The target is a ParB-like nuclease family protein from Solirubrobacter, possibly a single domain of it.

Target sequence: MFPTGNTHMDAQRAFDKASRAQRRSAIVNRLRRQCAECLRLQVHDTTFRAVRHASGVKEIPLEEISATVEPARARQFDADFRPSGKRTRARWERLWVAEQRGEVIPPISVVRTHAGYAVIDGHHRVSVAKSRGAITIDAVVSAA

Starting nanobody, numbered sequentially along the chain: EVQLVESGGGLVQAGGSLRLSCVASGITIKDSSLAWYRQPPGNERDWVATIAGDYLIYADSVKGRFTVSRDNAKNTLYLQMNSLEPEDTATYYCWDDDELIWGQGTLVTVSS

Here is the predicted structure of the unmutated complex.
Amino acid sequence: MFPTGNTHMDAQRAFDKASRAQRRSAIVNRLRRQCAECLRLQVHDTTFRAVRHASGVKEIPLEEISATVEPARARQFDADFRPSGKRTRARWERLWVAEQRGEVIPPISVVRTHAGYAVIDGHHRVSVAKSRGAITIDAVVSAA
Amino acid sequence: EVQLVESGGGLVQAGGSLRLSCVASGITIKDSSLAWYRQPPGNERDWVATIAGDYLIYADSVKGRFTVSRDNAKNTLYLQMNSLEPEDTATYYCWDDDELIWGQGTLVTVSS
Repeated sequence: MFPTGNTHMDAQRAFDKASRAQRRSAIVNRLRRQCAECLRLQVHDTTFRAVRHASGVKEIPLEEISATVEPARARQFDADFRPSGKRTRARWERLWVAEQRGEVIPPISVVRTHAGYAVIDGHHRVSVAKSRGAITIDAVVSAA
Repeated sequence: EVQLVESGGGLVQAGGSLRLSCVASGITIKDSSLAWYRQPPGNERDWVATIAGDYLIYADSVKGRFTVSRDNAKNTLYLQMNSLEPEDTATYYCWDDDELIWGQGTLVTVSS
């Protein structure tokens, strides 16, 4: 789809596209009788350490970001960080517009896990970055 | 309308302390993801610290010197800065990740 020149309409269309992709994957998974739990965003338990430090901002691969430390976020996104439902629309679209305009957007915060990375903060930024076809994202990385 | 207003900046000698405040209005910061950033003169905005849920994350450059806290009754985010160095000279901004807004900034100048 080509941009319309109206950034807000383009953000609405981008959200609709991502939401449709999420729903389509869920339908295909059911029809193929594949693991439904594999489509859900996984929750990583980090309750042992609340205070963390990071050496700075690094660029990390989006495909290695597969979990969240926040159970509420696991209900708002699927395993590919596509929005699951409409609750996230307003914040997602605002972020999409900000990214399109080149606004200064802070890096995400993640914790290193055995399987890759789990998001502490920035779930919508991961979702929007993936929807735009990015392969990496700037992050502040805490050790496990 | 949602606003973040920083205060508490000023001139301080090296080794001194300052506490910055970020007062939020139009939102409740209780469960918000909030952060402090700083922009040294002529440089890019750098991350300082984040508070997200129960997580406190600090840049290594401020480790052991800066502390982030939140007072939910006053709807205020704080940055306690101790053992200040001239390299800490910057305009300090607060950021709300839920609303995607910046405050106006407060200038901190650390003299040698």

All structures and binding outcomes here are computed predictions, not measurements.

## Trial 1

Binder Tyr55 hydrogen-bonds to target Thr46 and rests against Ala50, Val69 and Ile120. Binder Ile57 touches target Arg52 and Ile120, while binder Asp97 forms a salt bridge with target Arg125 but lies near the like-charged Asp121. Is combining p.Tyr55Asp, p.Ile57Leu and p.Asp97Glu harmful or helpful?

Result: Harmful, the prediction suggests. No reliable pose emerges. Placing a charge against a largely nonpolar patch may be costly, but the replacements cannot be separated.

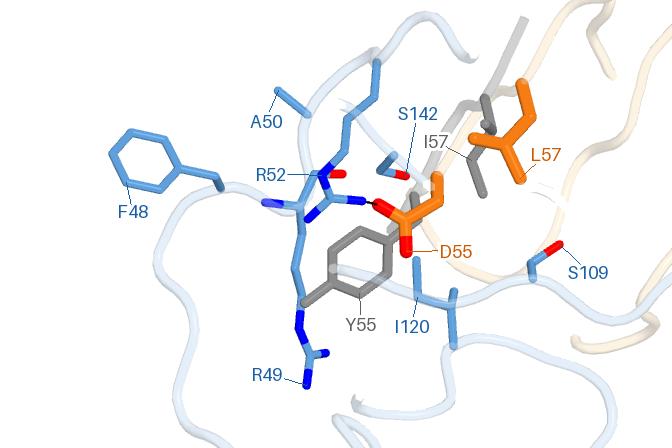
Replacements p.Tyr55Asp and p.Ile57Leu near target Ala50, Arg52 and Ile120, with old side chains gray, new ones orange and target residues blue. The close-ups each come from a single predicted structure, whose polar contacts are dashed; only those that persist from model to model count as bonds in the text.

## Trial 2

Binder Ile57, in CDR2, leans on target Arg52 and Ile120. Is p.Ile57Val a neutral change for binding?

Result: Yes, roughly neutral as modelled. The extra methyl group may be dispensable, though the pose is too uncertain to tell.

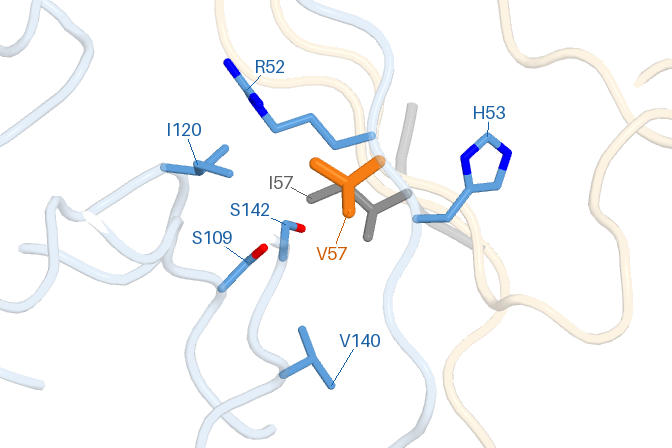
Replacement p.Ile57Val near target Arg52 and Ile120.

## Trial 3

Binder Ala52, also in CDR2, only grazes target Ile120 and Asp121. Is p.Ala52Gly likely to make the binder stickier?

Result: No, it is predicted to be less sticky. Without a dependable pose, contacts offer no explanation; glycine may loosen the backbone.

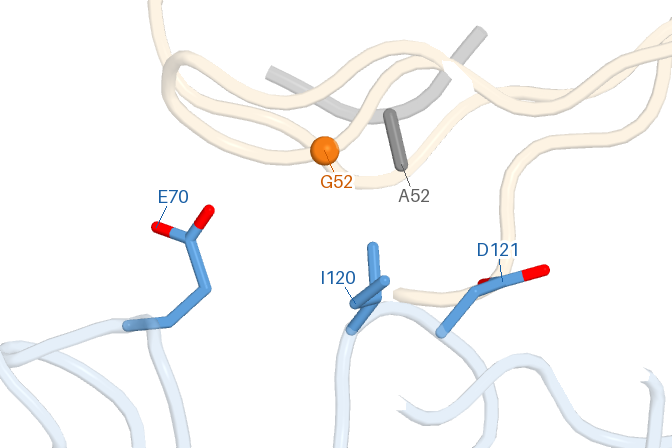
Replacement p.Ala52Gly near target Ile120 and Asp121.

## Trial 4

Binder Ile57 meets target Arg52 and Ile120, and binder Glu99, in CDR3, brushes target Arg94. Claim: the variant with p.Ile57Gln and p.Glu99Trp binds better than the running best. Agree or disagree?

Result: Disagree; predicted binding is about equal. Gln57 keeps target Arg52 and hydrogen-bonds to Ser109 and Ser142, but leaves Ile120. Binder Tyr55 loses its hydrogen bond, and Trp99 makes little contact. Gains and losses may cancel.

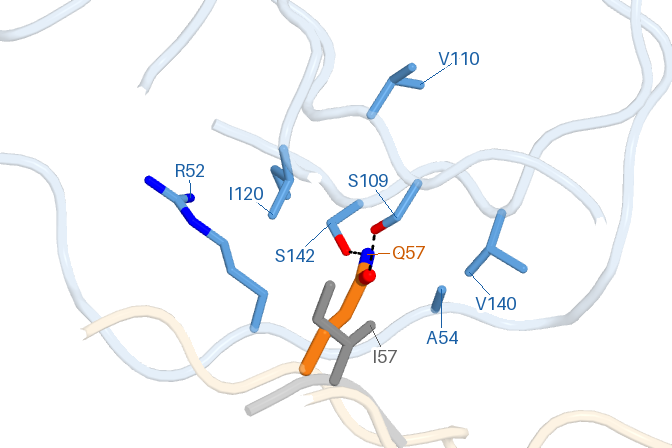
Replacement p.Ile57Gln near target Arg52, Ser109 and Ser142.

## Trial 5

Binder Thr50 skims target Ser109 and Asp121, binder Ile57 contacts target Arg52 and Ile120, and binder Ala59 just reaches target Ala54. Are p.Thr50Ala, p.Ile57Trp and p.Ala59Thr together harmful or helpful?

Result: Apparently harmful in the prediction, with no trustworthy pose. Tryptophan may crowd the site, although either companion could be responsible.

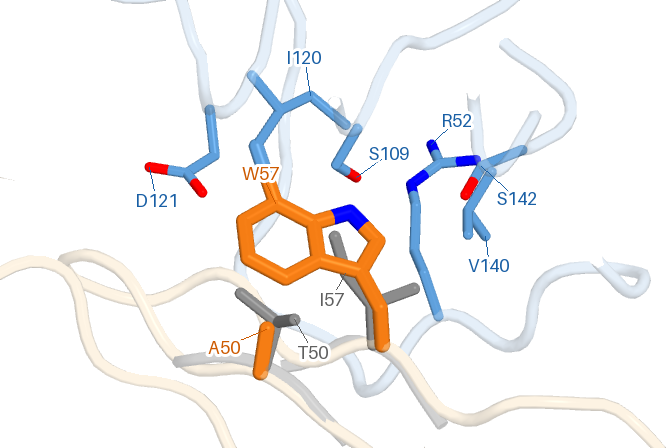
Replacements p.Ile57Trp and p.Thr50Ala near target Arg52, Ser109, Ile120 and Asp121.

## Trial 6

Binder Tyr55 spans target Thr46, Ala50, Val69 and Ile120. Binder Asp98 forms salt bridges with target Arg73 and Arg91, plus backbone hydrogen bonds to Arg91 and Arg94. Is pairing p.Tyr55Ile with p.Asp98Ser neutral for binding?

Result: No, it is predicted to be beneficial, and this becomes the running best. Ile55 touches only target Ile120, and Ser98 retains a backbone hydrogen bond to target Arg91, which binder Asp97 now engages through a salt bridge and a backbone hydrogen bond. Compact nonpolar packing or the rearranged CDR3 contacts could explain the gain.

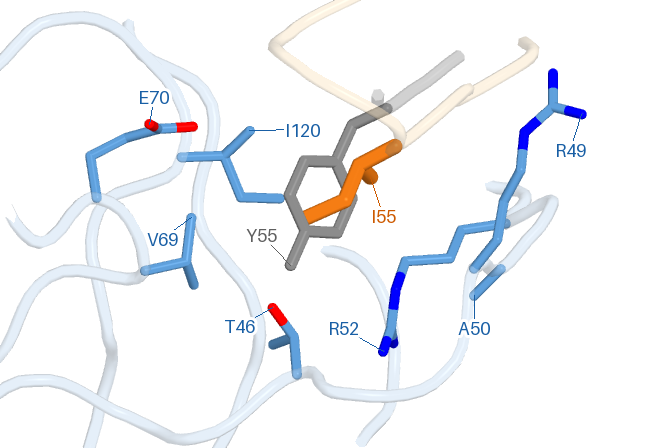
Replacement p.Tyr55Ile near target Thr46, Val69 and Ile120.

## Trial 7

Binder Ser33, in CDR1, touches and hydrogen-bonds to target Asp121. Is p.Ser33Asn likely to make the binder stickier?

Result: Yes, stickier by prediction, and the replacement is kept. Asn33 makes the same contacts, so they do not explain the improvement. Its longer amide may meet the carboxylate at a better angle.

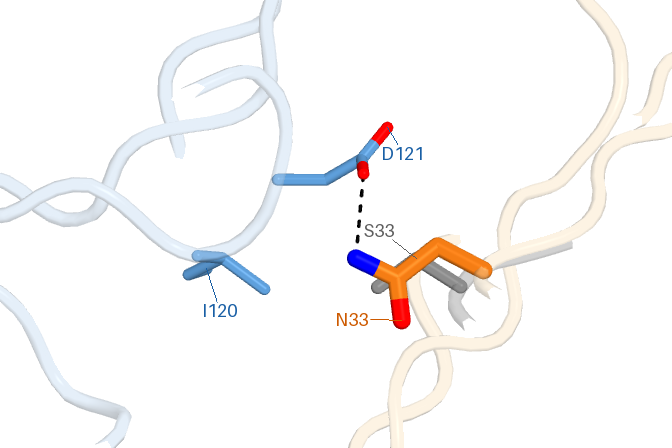
Replacement p.Ser33Asn near target Ile120 and Asp121.

## Trial 8

Binder Asp54 grazes target Ala50, and binder Ile57 touches target Arg52 and Ile120. Binder Asp97 pairs with target Arg91 and Arg125 while still beside Asp121. Claim: adding p.Asp54Glu, p.Ile57Val and p.Asp97Ser improves on the running best. Agree or disagree?

Result: Agree; modelled binding improves, and all three carry forward. Glu54 remains peripheral, Val57 keeps only target Arg52, and Ser97 hydrogen-bonds to target Asp121. Binder Trp95 and Ser98 gain packing against target Arg125 and Arg91, respectively. Trading charge repulsion for a hydrogen bond plausibly outweighs the lost salt bridges, though that replacement is not isolated.

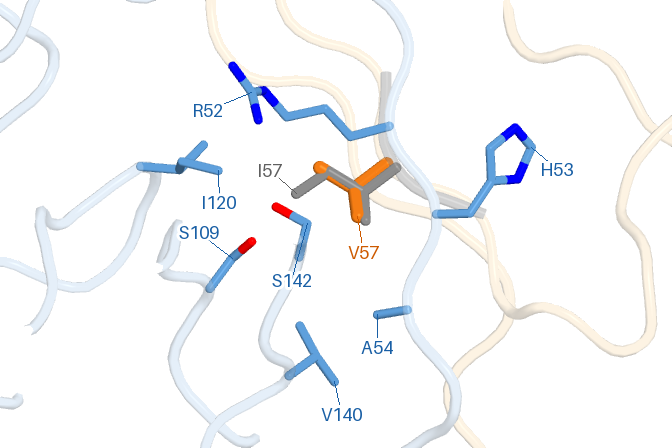
Replacement p.Ile57Val near target Arg52 and Ile120.

## Trial 9

Binder Val57 rests on target Arg52, and binder Ser97 hydrogen-bonds to target Asp121. Binder Ser98 touches target Arg91 and makes a backbone hydrogen bond with Arg94. Are p.Val57Thr, p.Ser97Leu and p.Ser98Leu harmful or helpful?

Result: Very harmful, as computed. Each keeps a neighbor, but both serines' hydrogen bonds disappear, and binder Trp95 leaves target Arg125. Binder Glu99 gains a salt bridge with target Arg91, seemingly poor compensation for pressing leucine against a charged surface.

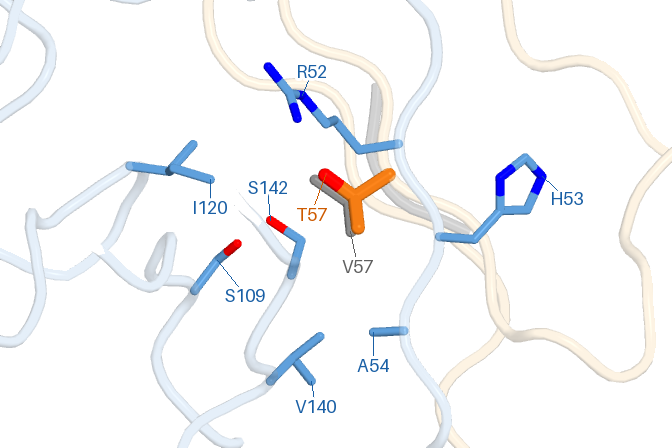
Replacement p.Val57Thr near target Arg52 and Ile120.

## Trial 10

Binder Tyr58 lies against target Val51 and His53, with backbone hydrogen bonds to Arg52 and Ala54. Binder Ser97 bonds to target Asp121. Is p.Tyr58Phe with p.Ser97Lys a neutral change?

Result: No, it is predicted to be severely detrimental. No credible pose is found. Phenylalanine could preserve the backbone bonds, so suspicion falls on lysine, which might attract target Asp121 but brings length and positive charge near several arginines.

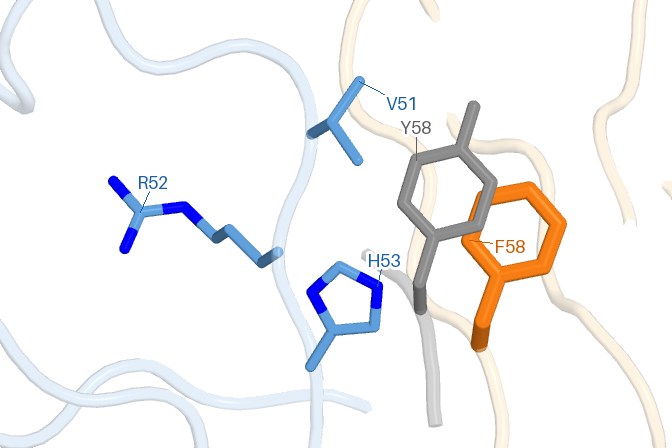
Replacement p.Tyr58Phe near target Val51, Arg52 and His53.

## Trial 11

Binder Asn33 hydrogen-bonds to target Asp121, binder Ile55 now touches target Val69 and Ile120, and binder Leu100 meets target Leu95. Are p.Asn33Asp, p.Ile55Tyr and p.Leu100Lys likely to make the binder stickier?

Result: No, far less sticky in the prediction, and the pose is unreliable. An acid facing an acid and a charge facing leucine are both plausible liabilities, as is the returning tyrosine.

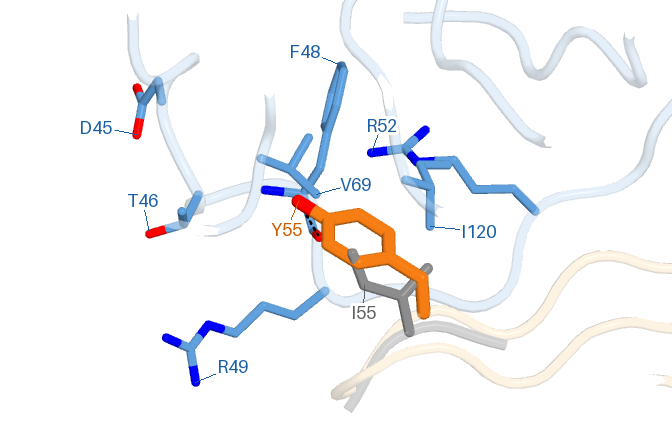
Replacement p.Ile55Tyr near target Thr46, Val69 and Ile120.

## Trial 12

Binder Asn33 bonds to target Asp121, and binder Glu99 now forms a salt bridge with target Arg94. Binder Leu56 touches target Val51 and pairs its backbone with Ala50 and Arg52. Claim: p.Asn33Tyr, p.Leu56Arg and p.Glu99Leu make a better binder. Agree or disagree?

Result: Disagree; predicted binding is worse. Tyr33 touches target Ile120 and Asp121 without a hydrogen bond. Arg56 keeps the backbone pairing but loses target Val51, and Leu99 gives up the salt bridge. Any of these losses could contribute.

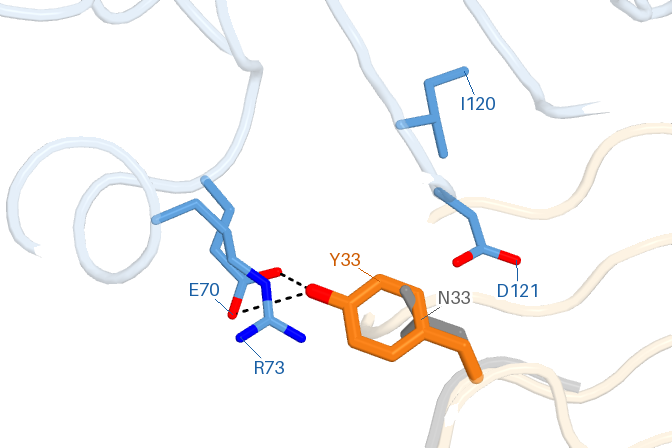
Replacement p.Asn33Tyr near target Ile120 and Asp121.

## Trial 13

Binder Ile55 contacts target Val69 and Ile120, binder Ser97 bonds to target Asp121, and binder Leu100 touches target Leu95. Are p.Ile55Thr, p.Ser97Arg and p.Leu100Phe harmful or helpful?

Result: Strongly harmful, the model suggests, with no convincing pose. Every larger substitute for Ser97 has accompanied a steep decline, hinting at limited room, though always alongside other replacements.

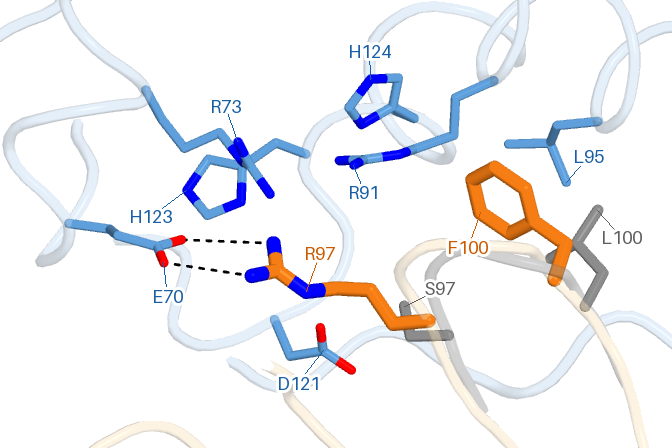
Replacements p.Ser97Arg and p.Leu100Phe near target Arg91, Leu95 and Asp121.

## Trial 14

Binder Ser98 touches target Arg91 and makes a backbone hydrogen bond with Arg94. Is p.Ser98Arg neutral for binding?

Result: Yes, about neutral as predicted, and serine stays. Arg98 preserves both contacts despite the like charge of target Arg91. The backbone bond may matter more here than side-chain charge.

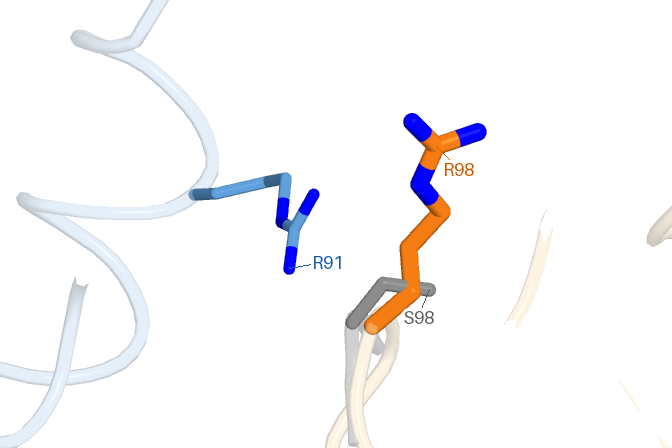
Replacement p.Ser98Arg beside target Arg91.

## Trial 15

Binder Asn33 bonds to target Asp121, binder Ile55 meets target Val69 and Ile120, and binder Ser98 engages target Arg91 and Arg94. Are p.Asn33Thr, p.Ile55Tyr and p.Ser98Glu likely to make the binder stickier?

Result: No, it is expected to be much less sticky. Thr33 touches target Asp121 without hydrogen-bonding, and Tyr55 contacts target Thr46, Arg52 and Val69 but not Ile120. Glu98 forms salt bridges with target Arg73 and Arg91 but loses the backbone bond. The added charge pairs apparently cannot offset these losses.

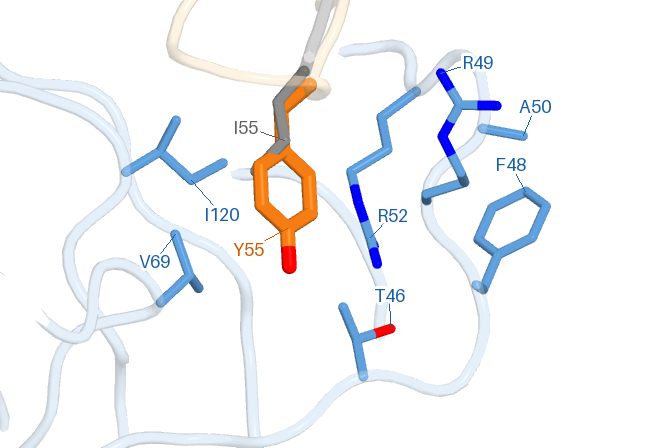
Replacement p.Ile55Tyr near target Thr46, Arg52, Val69 and Ile120.

## What the target wants

The overall best comes from trial 8 and carries p.Ser33Asn, p.Asp54Glu, p.Tyr55Ile, p.Ile57Val, p.Asp97Ser and p.Asp98Ser. Its predicted binding is far better than the starting design's, and its interface is modelled with confidence.

Final sequence: EVQLVESGGGLVQAGGSLRLSCVASGITIKDSNLAWYRQPPGNERDWVATIAGEILVYADSVKGRFTVSRDNAKNTLYLQMNSLEPEDTATYYCWDSSELIWGQGTLVTVSS

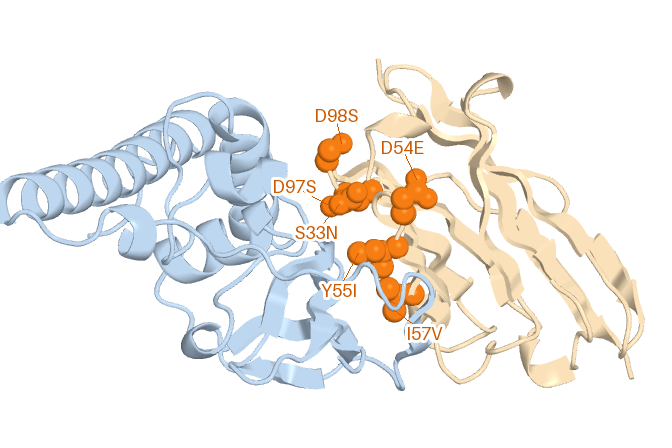
The final complex, with the target pale blue, the binder pale orange and side chains that differ from the start as orange spheres.

The predictions favor neutral hydrogen-bond donors facing target Asp121: asparagine at binder position 33, the only improvement isolated, and serine at 97. They also favor isoleucine at binder 55 against target Val69 and Ile120, and alanine over glycine at binder 52.

Binder Leu56, Tyr58 and Asp60 pair their backbones with target Ala50, Arg52 and Ala54. Nonpolar packing completes the interface: binder Trp47 on target Ala54 and Val140, binder Tyr37, Trp95 and Trp102 on target Pro106, and binder Leu100 on target Leu95. Binder 57 tolerates valine or glutamine, and 98 accepts serine or arginine, both retaining the backbone bond to target Arg94.

On the weaker evidence of combined replacements, the predictions argue against acids facing target Asp121, bulk at binder 97, tyrosine or polar residues at binder 55, and salt bridges gained at the expense of hydrogen bonds.